A tryptophan on one of the target's strands is our landmark, set in a site that mixes hydrophobic side chains with acidic ones. The target is a DUF1828 domain-containing protein from Lactobacillales, and our binder is an antibody Fv. Every structure and binding effect here is computed, and none is measured.

Here is the target: MNIEVIQTDALDELNDMMAFWYLPDEKIISDDGWTYHEVYEETPQTEELAIRCCERFFCEFYQAEKEFIYRLKDNEDKETGITRLIQAITMFNTLYFK

And here is the starting binder: VH: QVQLVQSGAEVKKPGASVKVSCKAFGYDIAKGKIHWVRQAPGQGLEWVGWINPKYGKTNYAQKFQGRVTMTRDTSISTAYMELSRLRSDDTAVYYCARRVPVFNAFAIWGQGTMVTVSS VL: DIQMTQSPSSVSASVGDRVTIACRASESIGNNLNWYQQRPGKAPQLLIYAADTLDSGVPSRFSGSGSGTDFTLTINSLQPEDFATYYCQQGTYRTVTFGGGTKLEIK

H: and L: mark the binder's heavy and light chains, and unprefixed residues belong to the target. Numbering runs sequentially along each chain.

We begin with phenylalanine in place of H:Lys33, a CDR-H1 residue with no lasting target contact. When you put it in, predicted affinity rises. The ring rests against His37 and H:Arg99 gains a salt bridge to Asp32, although H:Tyr55 loses its hydrogen bond to Glu38. An aromatic face probably suits the histidine better than a flexible, charged chain. This candidate becomes the parent sequence, the best so far, on which we build.

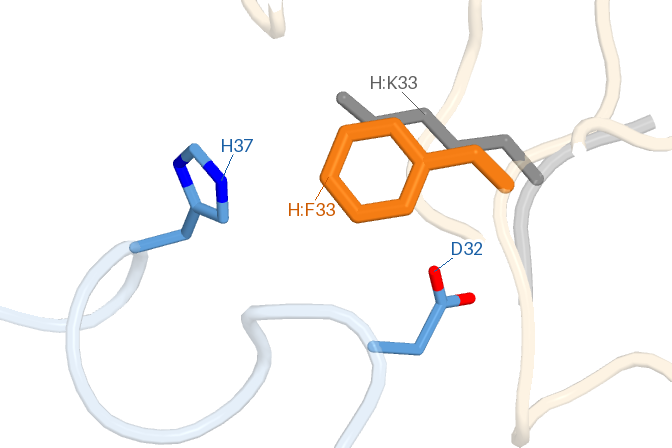
Phenylalanine (orange) in place of H:Lys33 (gray), with the target's Asp32 and His37 in blue. Here and below, any dashes link polar atoms that lie close in one sampled model; the discussion ignores those that don't recur across predictions.

In CDR-H3, H:Arg98 starts out against Trp21 and salt-bridged to Asp32, while H:Pro101 lies on Trp21, Ser30 and Asp32. Consider valine in place of H:Arg98 with lysine in place of H:Pro101. Taken together, they appear to disfavor modelled binding heavily. No reliable bound arrangement emerges, so we cannot read contacts or divide the blame.

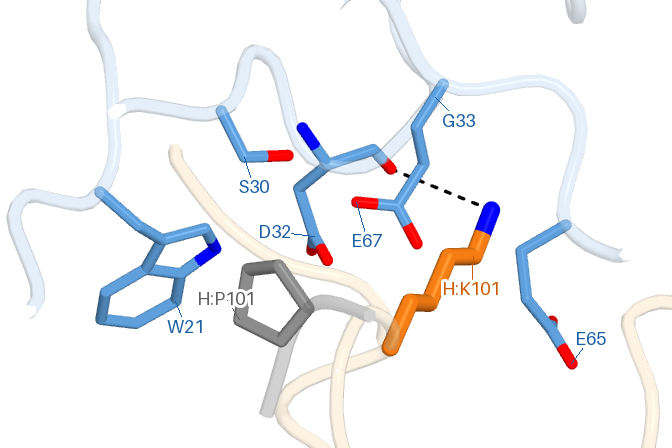
Lysine in place of H:Pro101, near Trp21, Ser30 and Asp32.

Next is leucine in place of L:Tyr49, a framework residue that touches Met1 and hydrogen-bonds to Glu26. Under this replacement, predicted affinity moves downward. Leucine keeps Met1 but loses Glu26, presumably for want of tyrosine's reach and hydroxyl.

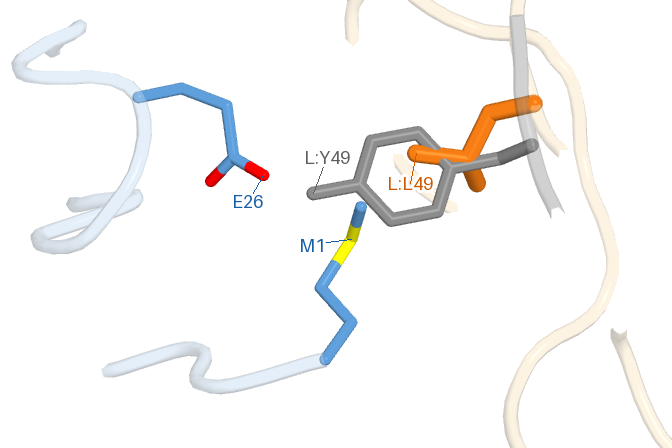
Leucine in place of L:Tyr49, with Met1 and Glu26.

In CDR-H1, H:Lys31 touches Ala19 and hydrogen-bonds to the Met17 backbone, while its own backbone bonds to Trp21. The prediction for tyrosine in place of H:Lys31: favorable. The tyrosine spreads across Val5, Gln7, Ala19, Trp21 and Trp34, and hydrogen-bonds to Gln7. A broad ring likely covers this largely nonpolar patch better. We carry it into the parent sequence.

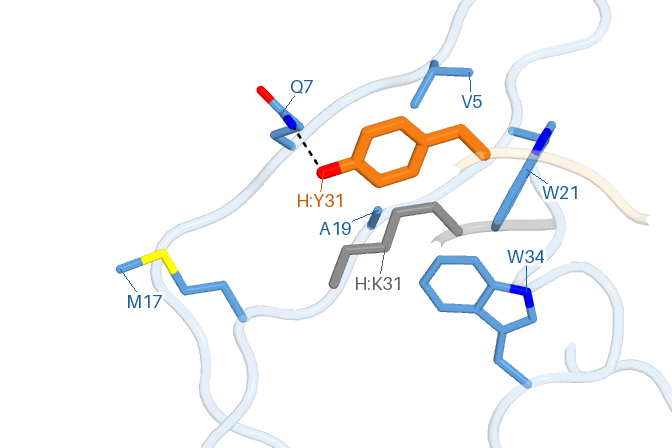
Tyrosine in place of H:Lys31, among Val5, Gln7, Met17, Ala19, Trp21 and Trp34.

What about glycine in place of H:Tyr31, on that same patch? In our calculations, it is predicted to weaken binding. The position is left with only a backbone hydrogen bond to Trp21. Contacts gained elsewhere, including a salt bridge from H:Lys54 to Asp12, apparently cannot make up for the ring.

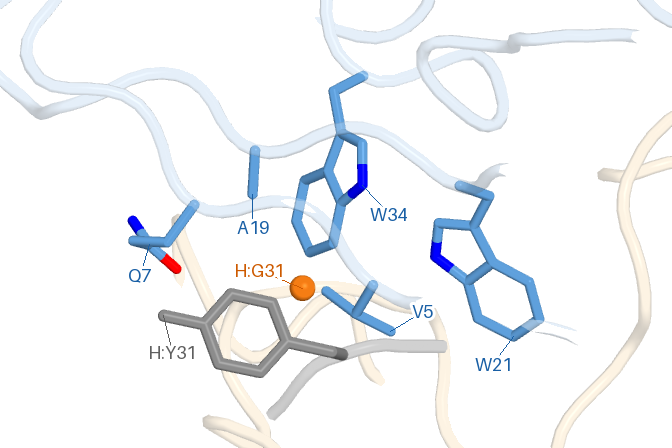
Glycine in place of H:Tyr31, with Val5, Gln7, Ala19, Trp21 and Trp34.

Now take methionine in place of L:Tyr49, the partner of Met1 and Glu26, with alanine in place of L:Gly91, which grazes Glu65 from CDR-L3. Basically, the pair pushes computed binding downward. Alanine still only grazes Glu65, while methionine, like leucine, keeps Met1 and drops Glu26. That shared loss is the likelier cause, though alanine may contribute.

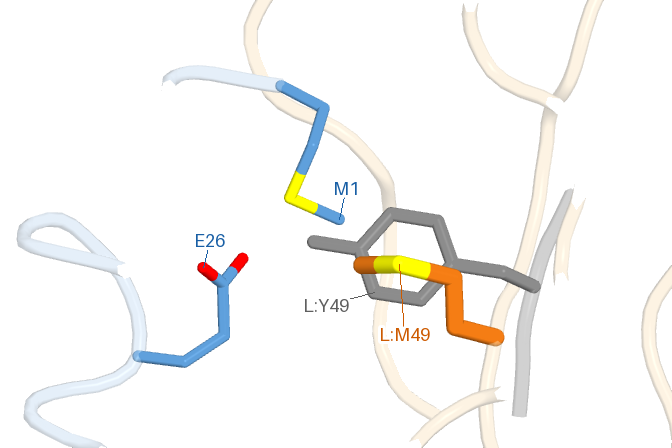
Methionine in place of L:Tyr49, with Met1 and Glu26.

This candidate has asparagine in place of H:Pro101, which sits against Trp21 and Asp32. When you make that replacement, expected affinity falls sharply, and the complex can no longer be modelled with confidence. Proline may both fit the tryptophan's face and hold CDR-H3 in shape.

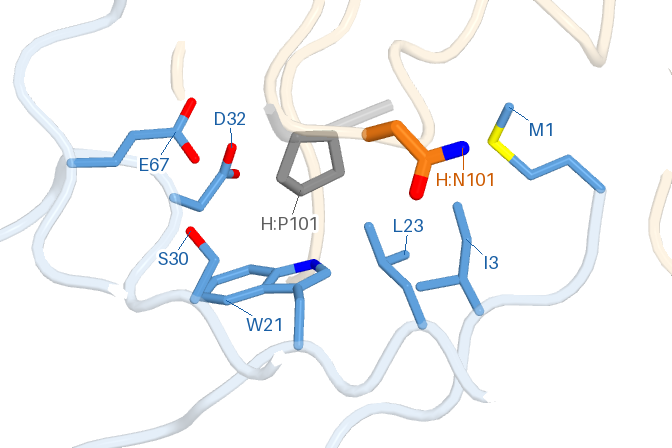
Asparagine in place of H:Pro101, overlaid on the parent's pose, near Trp21, Ser30 and Asp32.

H:Phe103 in CDR-H3 contacts Met1, Leu23 and Glu26. L:Tyr93 in CDR-L3 lies against His37, Glu65 and Lys66 and hydrogen-bonds to Glu42. We try tryptophan in place of H:Phe103 with histidine in place of L:Tyr93. Taken as a pair, they appear to disfavor predicted binding. Tryptophan only skims its neighbors, and histidine gains a hydrogen bond to His37 but loses Glu42 and Lys66. One ring may be too bulky, or the other too short.

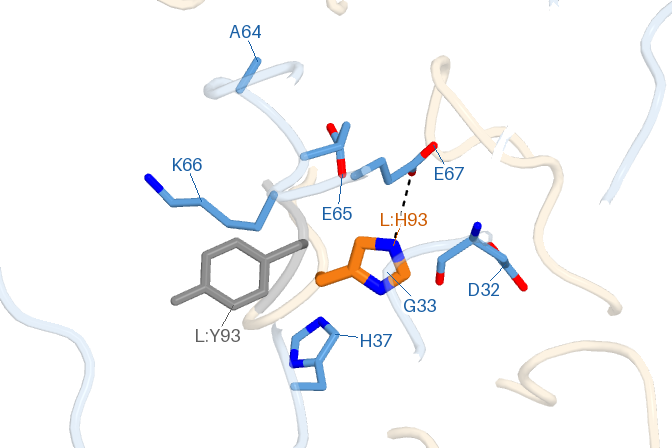
Histidine in place of L:Tyr93, with His37, Glu65 and Lys66.

H:Asn104 in CDR-H3 leans on Glu65, and L:Asn32 in CDR-L1 hydrogen-bonds to Tyr62. Under alanine in place of H:Asn104 and glutamine in place of L:Asn32, modelled affinity moves upward. Alanine hardly meets Glu65, but glutamine hydrogen-bonds to both Tyr62 and Glu65 and settles against Tyr62 and Ala64. The longer amide's reach could explain it, but neither replacement is tested alone. Both join the parent sequence.

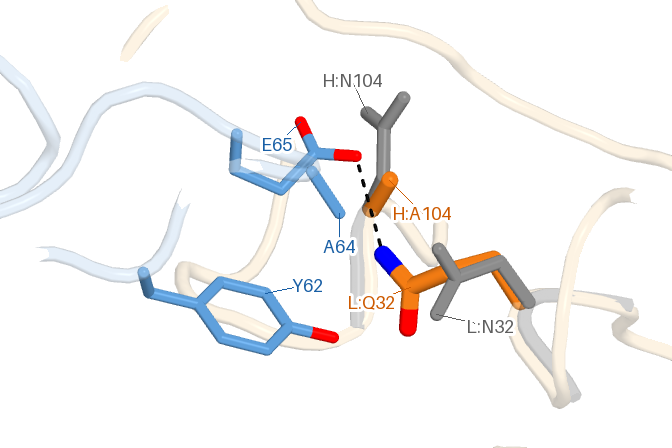
Glutamine in place of L:Asn32 and alanine in place of H:Asn104, with Tyr62, Ala64 and Glu65.

Next come glutamate in place of H:Tyr31, on the patch around Trp21, and methionine in place of H:Lys54, which touches Trp34 from CDR-H2. The computed verdict against this target: strongly unfavorable. Methionine keeps Trp34. Glutamate still touches Gln7 and Ala19, but gives up the Gln7 hydrogen bond and the packing against Val5, Trp21 and Trp34. A charge probably suits that surface poorly, though methionine's share is unknown.

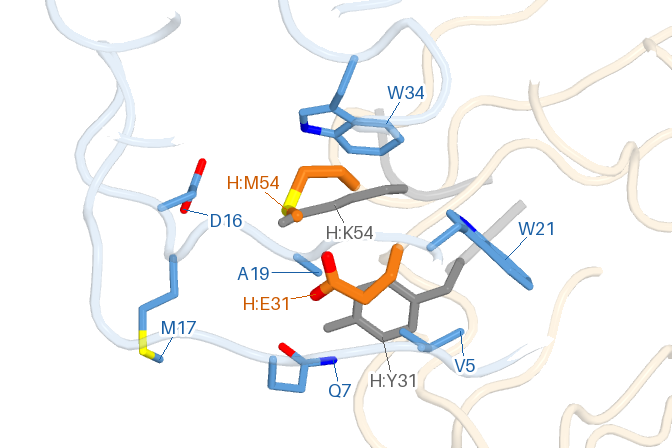
Glutamate in place of H:Tyr31 and methionine in place of H:Lys54, near Gln7, Ala19, Trp21 and Trp34.

H:Arg99 in CDR-H3 now forms salt bridges with Asp32, Glu65 and Glu67, and L:Tyr93 still bonds to Glu42. In our calculations, valine in place of H:Arg99 with tryptophan in place of L:Tyr93 is predicted to weaken binding greatly. Valine finds no steady partner, while tryptophan keeps tyrosine's packing without the Glu42 hydrogen bond. Leaving the acidic cluster without its positive charge is plausibly the larger cost, but the effects are entangled.

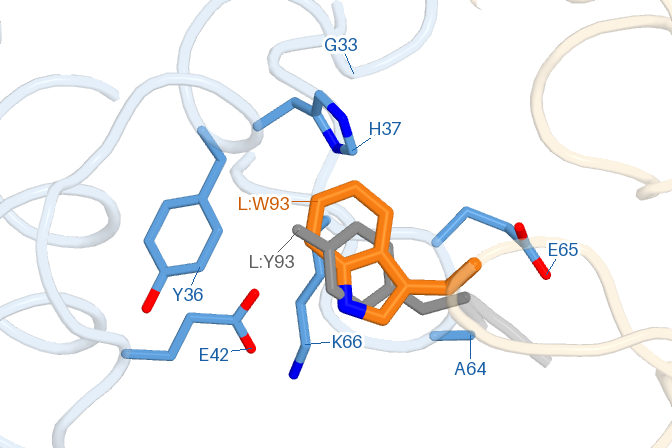
Tryptophan in place of L:Tyr93, among Tyr36, His37, Glu42, Glu65 and Lys66.

Then we have threonine in place of H:Ala30, which just brushes Trp34 from CDR-H1. Basically, it pushes predicted binding downward. Threonine makes the same faint contact, but H:Tyr31 loses Trp34 and H:Phe33 loses a contact with Asp32. Perhaps the branched side chain nudges the loop.

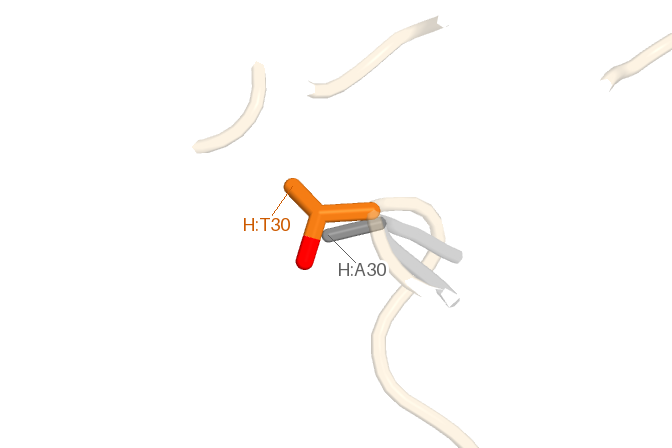
Threonine in place of H:Ala30.

Over in CDR-L1, L:Asn31 lies at the edge of Tyr62. When you put arginine in place of L:Asn31, predicted affinity roughly holds. Arginine makes no persistent contact, suggesting a peripheral position, and the parent sequence keeps its asparagine.

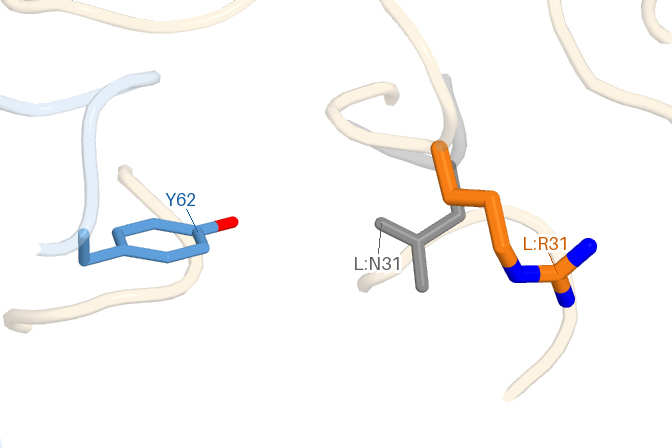
Arginine in place of L:Asn31, with Tyr62.

Now consider glycine in place of H:Pro101, the partner of Trp21 and Asp32. Taken on its own, it appears to disfavor computed binding severely, leaving no trustworthy model of the complex. Glycine adds neither bulk nor charge, so the common problem with lysine, asparagine and glycine is probably the missing proline ring.

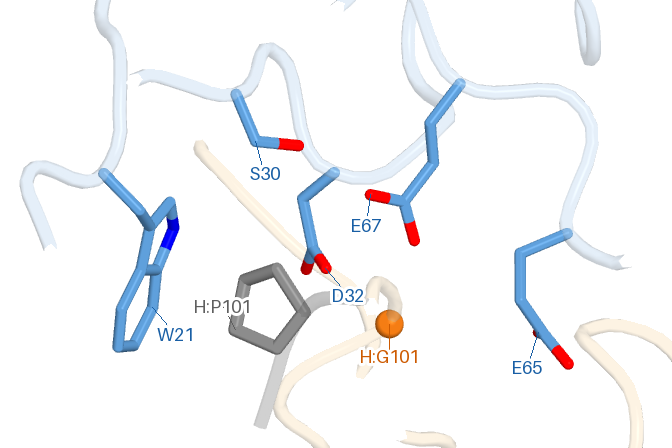
Glycine in place of H:Pro101, near Trp21, Ser30 and Asp32.

H:Val100 in CDR-H3 rests on Met1 and Ile3, while L:Thr92 in CDR-L3 scarcely reaches Ala64 and Glu65. Under phenylalanine in place of H:Val100 and histidine in place of L:Thr92, expected affinity moves downward. Phenylalanine keeps the same partners and histidine grazes Glu65, so the contacts offer no clear explanation.

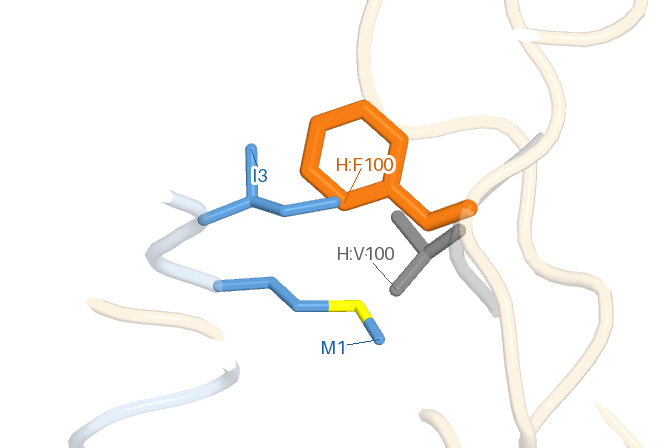
Phenylalanine in place of H:Val100, with Met1 and Ile3.

The best candidate overall therefore carries H:Tyr31, H:Phe33, H:Ala104 and L:Gln32. Its interface is modelled with confidence, and it is predicted to bind far better than the start.

Here is its sequence: VH: QVQLVQSGAEVKKPGASVKVSCKAFGYDIAYGFIHWVRQAPGQGLEWVGWINPKYGKTNYAQKFQGRVTMTRDTSISTAYMELSRLRSDDTAVYYCARRVPVFAAFAIWGQGTMVTVSS VL: DIQMTQSPSSVSASVGDRVTIACRASESIGNQLNWYQQRPGKAPQLLIYAADTLDSGVPSRFSGSGSGTDFTLTINSLQPEDFATYYCQQGTYRTVTFGGGTKLEIK

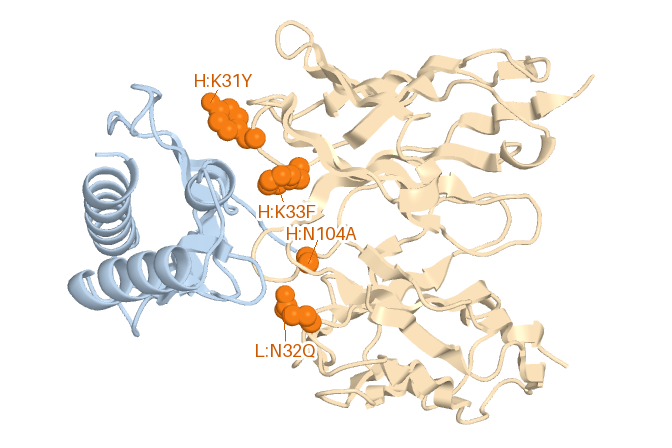
The whole final complex, with the target pale blue, the binder pale orange and side chains that differ from the start as orange spheres.

So what does this target want? The predictions favor a CDR-H3 with proline at H:101 against Trp21 and arginine at H:99 facing Asp32, Glu65 and Glu67. They favor aromatic rings in CDR-H1, with tyrosine at H:31 across the Trp21 and Trp34 patch and phenylalanine at H:33 on His37. From the light chain, they favor hydrogen-bonding side chains with enough reach: tyrosine at L:49 for Glu26, probably tyrosine at L:93 for Glu42, and glutamine at L:32 for Tyr62 and Glu65, accompanied by alanine at H:104. They argue against giving up the proline, removing the ring at H:31 or L:49, or putting threonine at H:30. More tentatively, since these come only in pairs, they argue against neutralizing H:99 or enlarging H:100 and H:103.